The target is Immunity protein 50 from Pseudomonas: MKHWNELDGSIFLSKIFSYPVEIGKIALFSFTIENDQPSISMDFDIPEFPDNLPEKWKSTEYNMCRTGITCNDIKDLKILNLPVHEVFTVQINRENDYFTFEAISDSASIKFNTKFISITEPTVYINGPDDYYFK

The starting binder is a nanobody, numbered sequentially along its chain: QVQLQESGGGLEQPGGSLRLSCATSGVTRPLVIMGWYRQAPGKQRELVATFIGGGSTKYADFVEGRFTISRDNAKNTVYLQMNGLRPEDTAVYYCHATPKLWAPEEGDQYWGQGTQVTVSS

In silico complex, binder last:
């Protein structure tokens, strides 16, 4: 898959972005396993920012975009090292009956198969002044 | 192909003013960071001022309130109003843009050719 717009739950994402949003780098915020479901939820920042904002958001100096995924019916979960607050490169492939998910960083990896995957609705927020945007 | 074209540089006296412009064309992804860097001879390129995301701005400390970044979205143009110019502001000023708020890759960085600003007494 090439774009977040291809996932279930992407209607709002497709409204606030005028171009398809490529699946690529994420800044991981949270990673939750519900082992009895089994499910995985992830919240993360994407490096893109909406260019077709709802009117309520236009008067605010937002500078970050957060979204997430919810994955259900997980199999073959492999985690190498603790996936903490860092940047991962994500790949998602559609198979016949399931999706493969892979997130790899310099120090960690998360890999699994999931029958169902959906994207959460993006939000925008303000991160305080610092210069990590240009590091 | 994204292209950035600067204009408005030139020679000015200390305390004078210049307005730099950067026009963009060929955009295929929203440019979410857009602003100005400068480079003096023998120095590293440094941030001057930039827009981030929905309208947040960042200024380098050396600006000290003398410069103001602005934009005209209808013209796809960003401006740098430079007031109170000093000899140490002498540099080539570059327009910069990227479609990535963070972790841009090589193909995500766009630079103009630069416009010379010279401040001399």
């Amino acid at each position: 898959m090439k774009h977040w717009n291809e996932l279930d739950g992407s209607i709002f994402l497709s409204k606030i972005f005028s171009y398809p949003v490529e699946i690529g780098k994420i800044a991981l915020f949270s990673f939750t396993i519900e082992n009895d479901q089994p499910s995985i939820s992830m919240d993360f920042d994407i490096p893109e920012f909406p260019d077709n904002l709802p009117e309520k958001w236009k008067s605010t100096e937002y500078n970050m975009c957060r979204t997430g995924i919810t994955c259900n019916d997980i199999k073959d979960l492999k985690i190498l090292n603790l996936p903490v607050h860092e940047v991962f490169t994500v790949q998602i492939n559609r198979e016949n009956d399931y999706f493969t998910f892979e997130a790899i960083s310099d120090s960690a990896s998360i890999k699994f198969n999931t029958k169902f995957i959906s994207i959460t609705e993006p939000t925008v927020y303000i991160n305080g002044p610092d210069d990590y945007y240009f590091k | 192909q994204v292209q950035l074209q600067e204009s408005g540089g030139g020679l000015e006296q200390p305390g004078g003013s210049l307005r730099l412009s950067c026009a963009t064309s060929g955009v295929t992804r929203p440019l979410v960071i857009m602003g100005w860097y400068r480079q003096a001879p023998g120095k590293q390129r440094e941030l001057v001022a930039t827009f981030i995301g929905g309208g947040s701005t960042k200024y380098a400390d050396f600006v000290e309130g003398r410069f103001t970044i602005s934009r005209d979205n209808a013209k796809n143009t960003v401006y740098l109003q430079m007031n109170g110019l000093r000899p140490e502001d002498t540099a080539v000023y570059y327009c910069h843009a990227t479609p990535k708020l963070w972790a841009p890759e090589e193909g995500d960085q766009y630079w103009g050719q630069g416009t010379q600003v010279t401040v001399s007494s």

All structures and binding effects here come from computation, not from experiment.

What happens when the binder takes T28N in CDR1 and W102E in CDR3?

Result: The mutant scores far below the starting design and cannot be placed reliably on the target. Thr28 only grazes the target's Tyr19, but Trp102 lies against Lys25, Ile26, Ala27, Asp45, Ile46, Pro47 and Val87, and hydrogen-bonds to the Ile46 backbone. Trading that broad ring for a negative charge is the likelier cause, though neither mutation is tested alone.

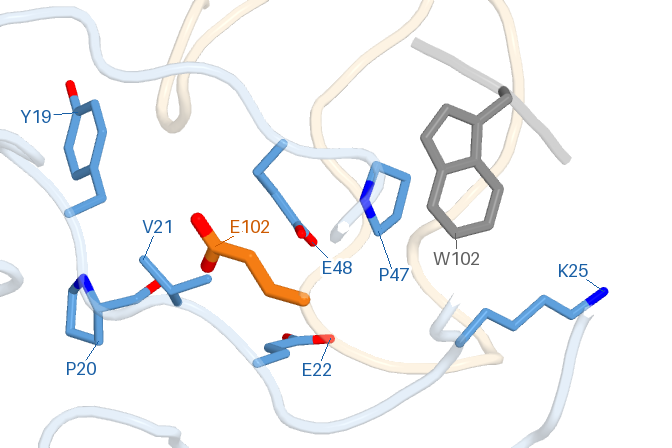
W102E overlaid on the earlier pose near the target's Lys25, Pro47 and Glu48, with the old side chain gray, the new one orange and target residues blue. Throughout, dashed lines are the polar contacts of just the one model drawn; only those that persist from model to model count as bonds in the text.

How does V32G, in CDR1, fare?

Result: The modelled interaction gets much weaker, and the binding position becomes uncertain. Val32 rests against the target's Phe49. Glycine removes that hydrophobic contact and adds flexibility, either of which could explain the loss.

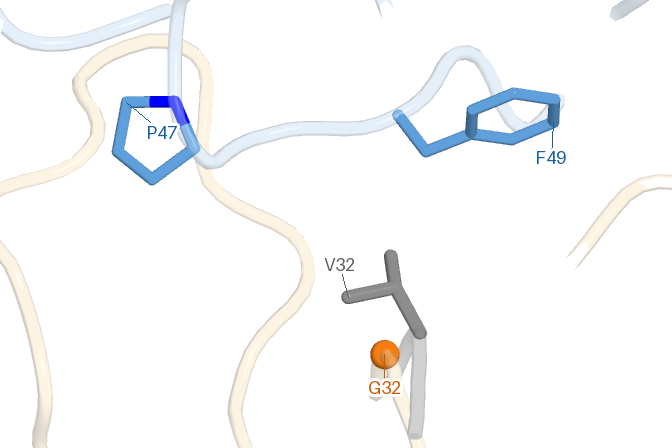
V32G overlaid on the earlier pose, with the target's Pro47 and Phe49.

What about S56R in CDR2 with L101W in CDR3?

Result: This pair scores far below the start, with no dependable pose. Ser56 only brushes the target's Glu61 and Asn63. Leu101 fits against the target's Pro47 and Phe49 and forms a backbone-to-backbone hydrogen bond with Pro47. Tryptophan may be too bulky there, although the arginine could share the blame.

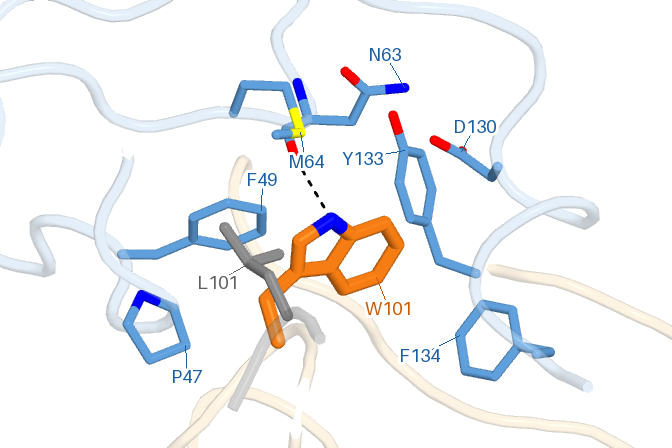
L101W with the target's Pro47, Phe49, Asn63 and Met64.

What do P30L in CDR1 and S56N in CDR2 do?

Result: The modelled interaction weakens, and the placement is unreliable. Pro30 sits against the target's Tyr19 and Asp51. Leucine is also nonpolar, but lacks the ring that restrains the backbone. That may matter more than changing the lightly engaged Ser56.

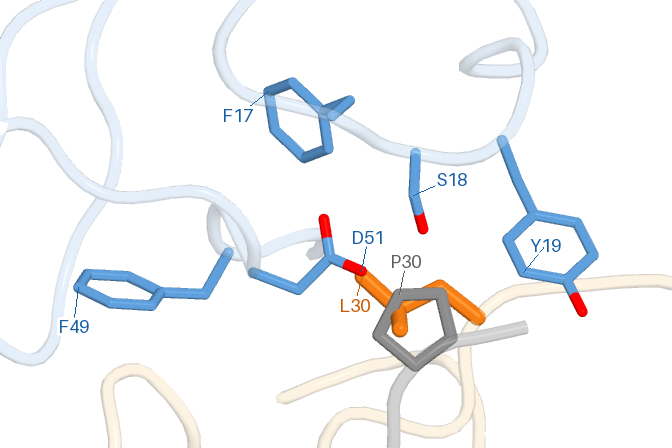
P30L with the target's Tyr19, Phe49 and Asp51.

How do the conservative swaps V32I in CDR1 and I52L in CDR2 compare?

Result: They score below the start, leaving the pose in doubt. Val32 meets the target's Phe49, while Ile52 meets Tyr133 and Phe134. Both replacements stay hydrophobic, which suggests that shape matters at one or both positions.

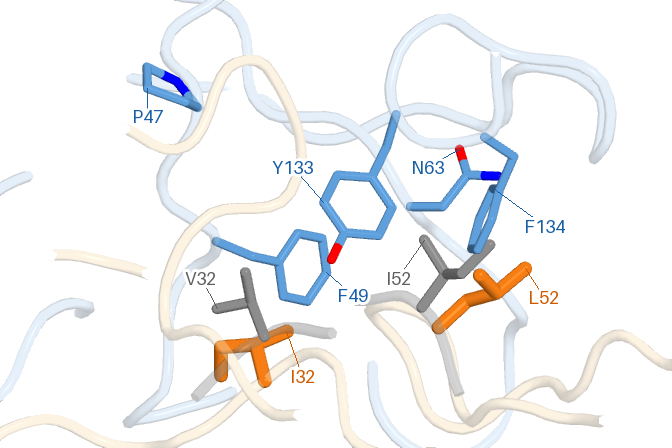
V32I and I52L with the target's Phe49, Tyr133 and Phe134.

What does S56F do in CDR2?

Result: The mutant scores above the start and becomes the best design so far. Where serine hardly reaches the target's Glu61 and Asn63, phenylalanine lies against both. Even polar residues offer surface for a ring to cover, which probably explains the gain. Phe56 is carried forward.

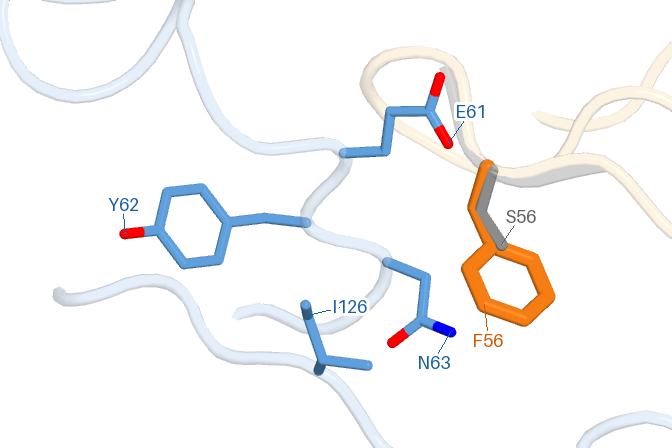
S56F with the target's Glu61, Tyr62, Asn63 and Ile126.

What happens with I52F in CDR2 and K100A in CDR3?

Result: The modelled interaction is much weaker than for the best design so far, with no trustworthy placement. Ile52 now contacts the target's Asn63 and Phe134, where a rigid ring may fit poorly. Lys100 leans on the target's Pro47 and forms a salt bridge with Glu48, a charge pairing alanine cannot make.

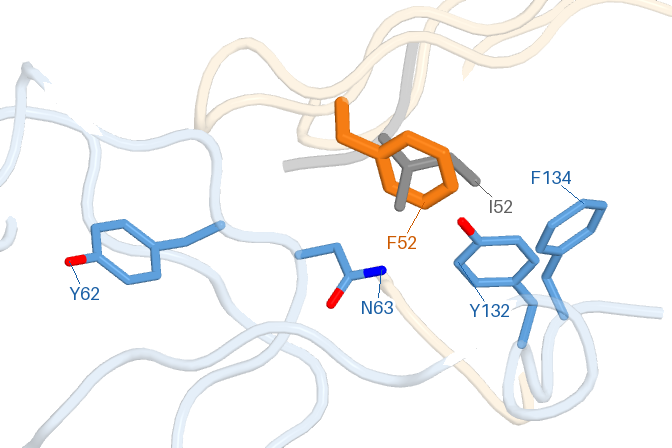
I52F with the target's Tyr62, Asn63 and Phe134.

How does E105D, a shorter acid in CDR3, perform?

Result: It scores far below the best design so far. Glu105, salt-bridged to the target's Lys25 in the starting model, only skims it in the current one. Aspartate does form the bridge, but the binder's Phe56 loses contact with the target's Asn63. Reaching the lysine with a shorter side chain may shift the whole binder.

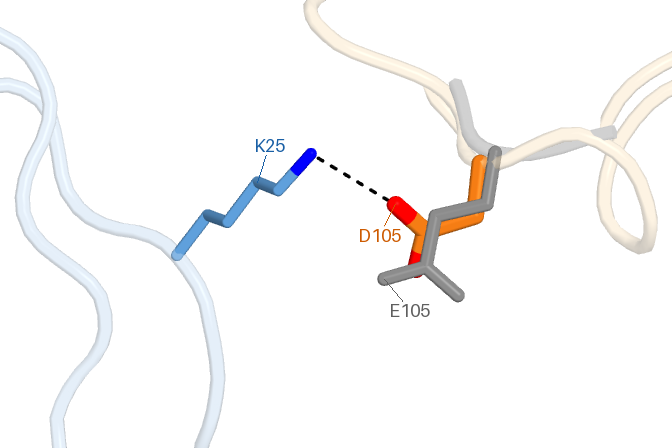
E105D with the target's Lys25.

And if E105D comes with F56S, restoring the CDR2 serine?

Result: The mutant again scores below the best design so far, though by less. Asp105 pairs with the target's Lys25, while Ser56 touches Glu61 and hydrogen-bonds to its backbone but gives up the ring's contact with Asn63. Aspartate thus fares better beside serine than beside phenylalanine, a hint that these positions influence each other.

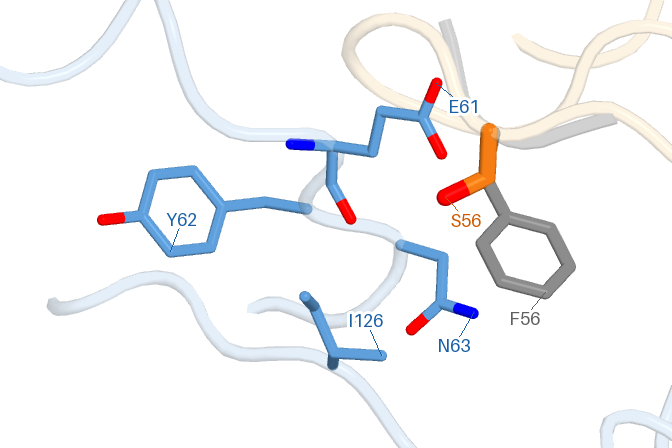
F56S with the target's Glu61, Tyr62, Asn63 and Ile126.

What is the effect of P99L in CDR3?

Result: The modelled interaction gets weaker. Pro99 lightly touches the target's Pro47 and Glu48, whereas leucine makes no consistent contact. The binder's Leu101 and Trp102 pick up the target's Asn63 and Met64 respectively, but its Ile52 loses Phe134 and its Phe56 loses Glu61. In this setting, CDR3 seems to gain at the expense of CDR2.

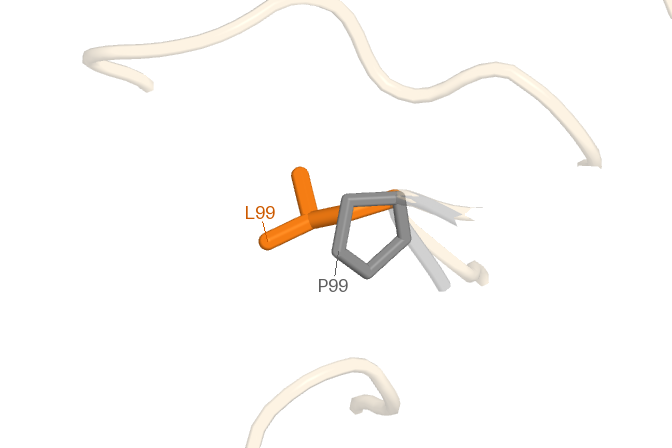
P99L, with no target residue close enough to draw.

What about G53A in CDR2 with A103P in CDR3?

Result: The pair scores far below the best design so far, and its position on the target is unresolved. Gly53 just reaches the target's Phe49, Tyr62 and Asn63, and Ala103 just reaches Lys25. Such light contacts explain little, but both mutations restrict the backbone and might distort a loop.

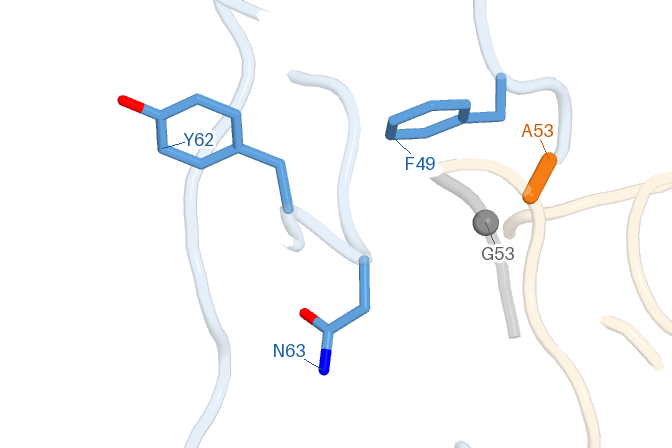
G53A overlaid on the earlier pose, with the target's Phe49, Tyr62 and Asn63.

How does G55R, in CDR2, turn out?

Result: The modelled interaction becomes much weaker. Gly55 grazes the target's Glu61 and Tyr62, while arginine extends to hydrogen-bond with the backbone of the target's Lys58. The contacts do not explain the drop; the loop may need glycine's flexibility.

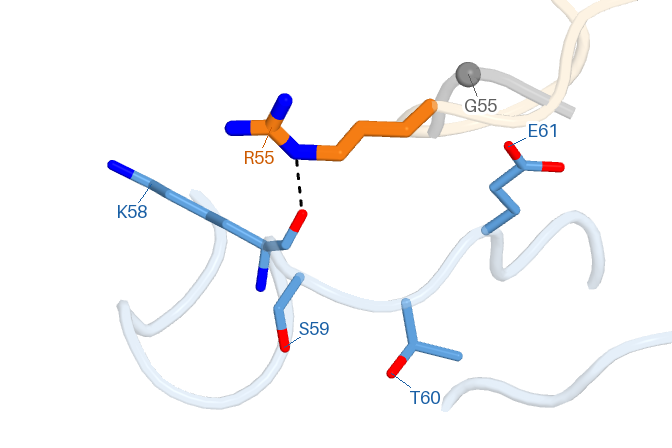
G55R with the target's Lys58, Ser59, Thr60 and Glu61.

What follows from P30S in CDR1 and A103H in CDR3?

Result: This mutant scores far below the best design so far and has no convincing pose. Serine offers the target's Tyr19 and Asp51 less nonpolar surface than Pro30 does, and histidine adds bulk where Ala103 skirts the target's Lys25. Either could be responsible.

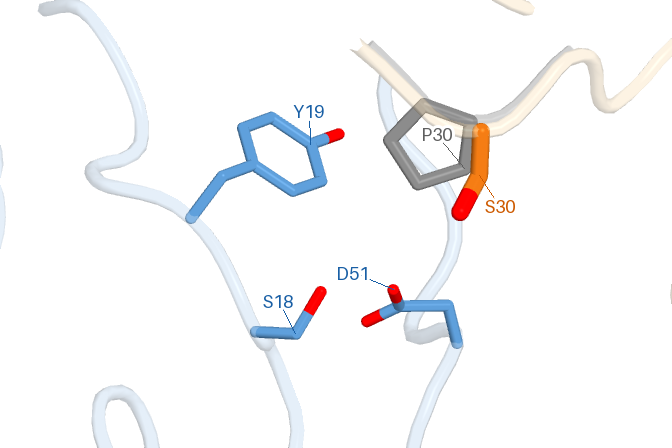
P30S overlaid on the earlier pose, with the target's Ser18, Tyr19 and Asp51.

How do G53L in CDR2 and E105L in CDR3 fare?

Result: Together they weaken the modelled interaction. Leu53 makes fuller contact than glycine, settling against the target's Phe49 and Asp51. However, the binder's Gly54 loses its backbone hydrogen bond with the target's Tyr62, and Phe56 leaves Glu61, so the added bulk may displace CDR2. Leu105 still brushes the target's Lys25 but has no charge to attract it.

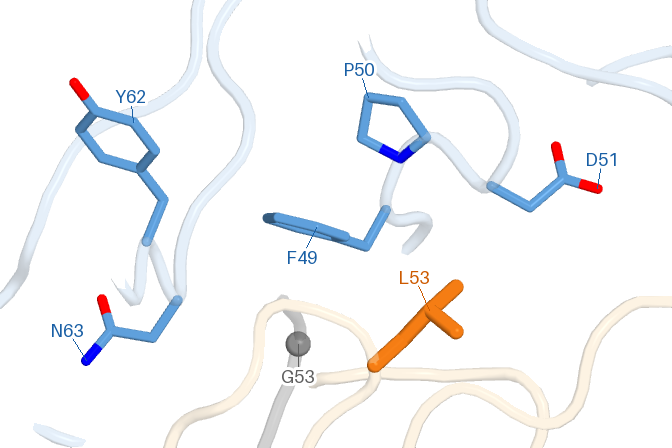
G53L with the target's Phe49, Asp51, Tyr62 and Asn63.

What happens with two tryptophans, I52W in CDR2 and P99W in CDR3?

Result: The mutant scores below the best design so far. Trp52 keeps the target's Asn63 but loses Phe134, and Trp99 rests on Glu48, which proline hardly touches. The binder's Leu101 gains the target's Glu48 and Asn63, and Trp102 gains Met64. These additions evidently fall short, perhaps because the Phe134 contact is worth more.

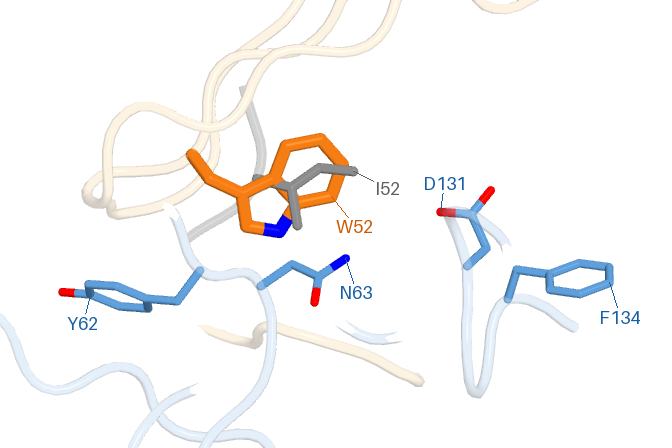
I52W with the target's Tyr62, Asn63 and Phe134.

What do I52F and G55E, both in CDR2, do?

Result: The modelled interaction weakens sharply, and the pose is uncertain. Phenylalanine again replaces the isoleucine that meets the target's Asn63 and Phe134. Glutamate removes a flexible glycine and puts a negative charge near the target's Glu61, inviting repulsion. Their effects cannot be separated here.

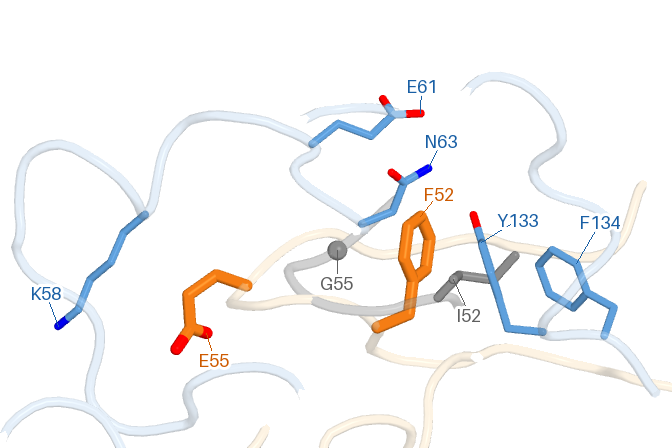
I52F and G55E with the target's Lys58, Glu61, Asn63 and Phe134.

How does T98S combine with P99L in CDR3?

Result: The pair scores far above the best design so far, and both mutations are kept. Neither threonine nor serine at 98 contacts the target consistently, and Leu99 only grazes the target's Pro47, so direct contacts do not explain the gain. Since P99L alone weakens the modelled interaction, Ser98 makes the difference in this background, perhaps by letting the loop settle differently. T98S is not tested alone.

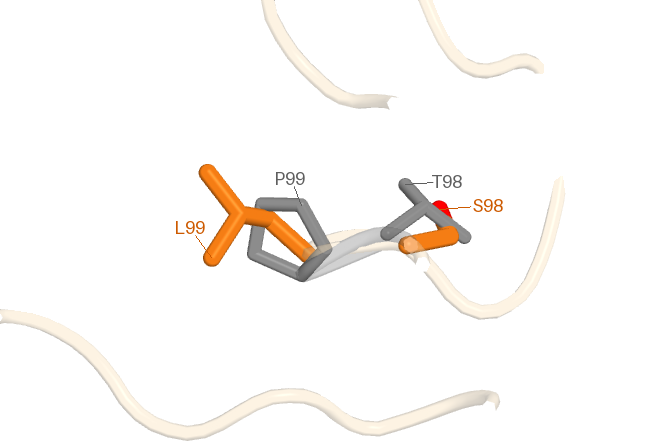
T98S and P99L, with no target residue close enough to draw.

This last mutant is the best overall. It carries S56F, T98S and P99L, scores far above the start and has a confidently predicted interface: QVQLQESGGGLEQPGGSLRLSCATSGVTRPLVIMGWYRQAPGKQRELVATFIGGGFTKYADFVEGRFTISRDNAKNTVYLQMNGLRPEDTAVYYCHASLKLWAPEEGDQYWGQGTQVTVSS

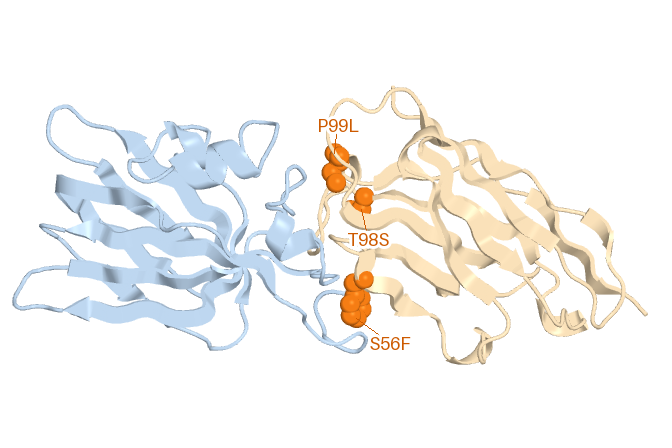
The final complex, with the target pale blue, the binder pale orange and side chains that differ from the start as orange spheres.

So what does this target want from a binder? The predictions favor a large aromatic at CDR3 position 102, where tryptophan spans the target's Lys25 to Ala27, Asp45 to Pro47, Met64, Val87 and Tyr133. Beside it, Leu101 supplies a medium hydrophobic side chain for the target's Pro47 and Phe49. The binder's Lys100 lies along the target's Pro47 and Glu48, while Glu105 and the Ala103 backbone engage Lys25. Leu99 is favored when Ser98 accompanies it.

In CDR1, the models prefer compact, nonpolar Pro30 and Val32 against the target's Tyr19 and Phe49. In CDR2, they prefer Ile52 against the target's Asn63 and Phe134, and an aromatic at 56, where phenylalanine ends up covering Glu61, Asn63, Ile126 and Pro129. The glycines from 53 to 55 appear best left alone, preserving Gly54's backbone bond with the target's Tyr62.

The predictions argue against stripping the side chain from 32, adding bulk at 55 or shortening the acid at 105. Replacing Pro30, Ile52, Lys100, Leu101, Trp102 or Ala103 also looks risky, though that evidence comes only from paired mutations. Above all, they favor keeping all three loops seated, since a new salt bridge or hydrogen bond can still come with weaker predicted binding.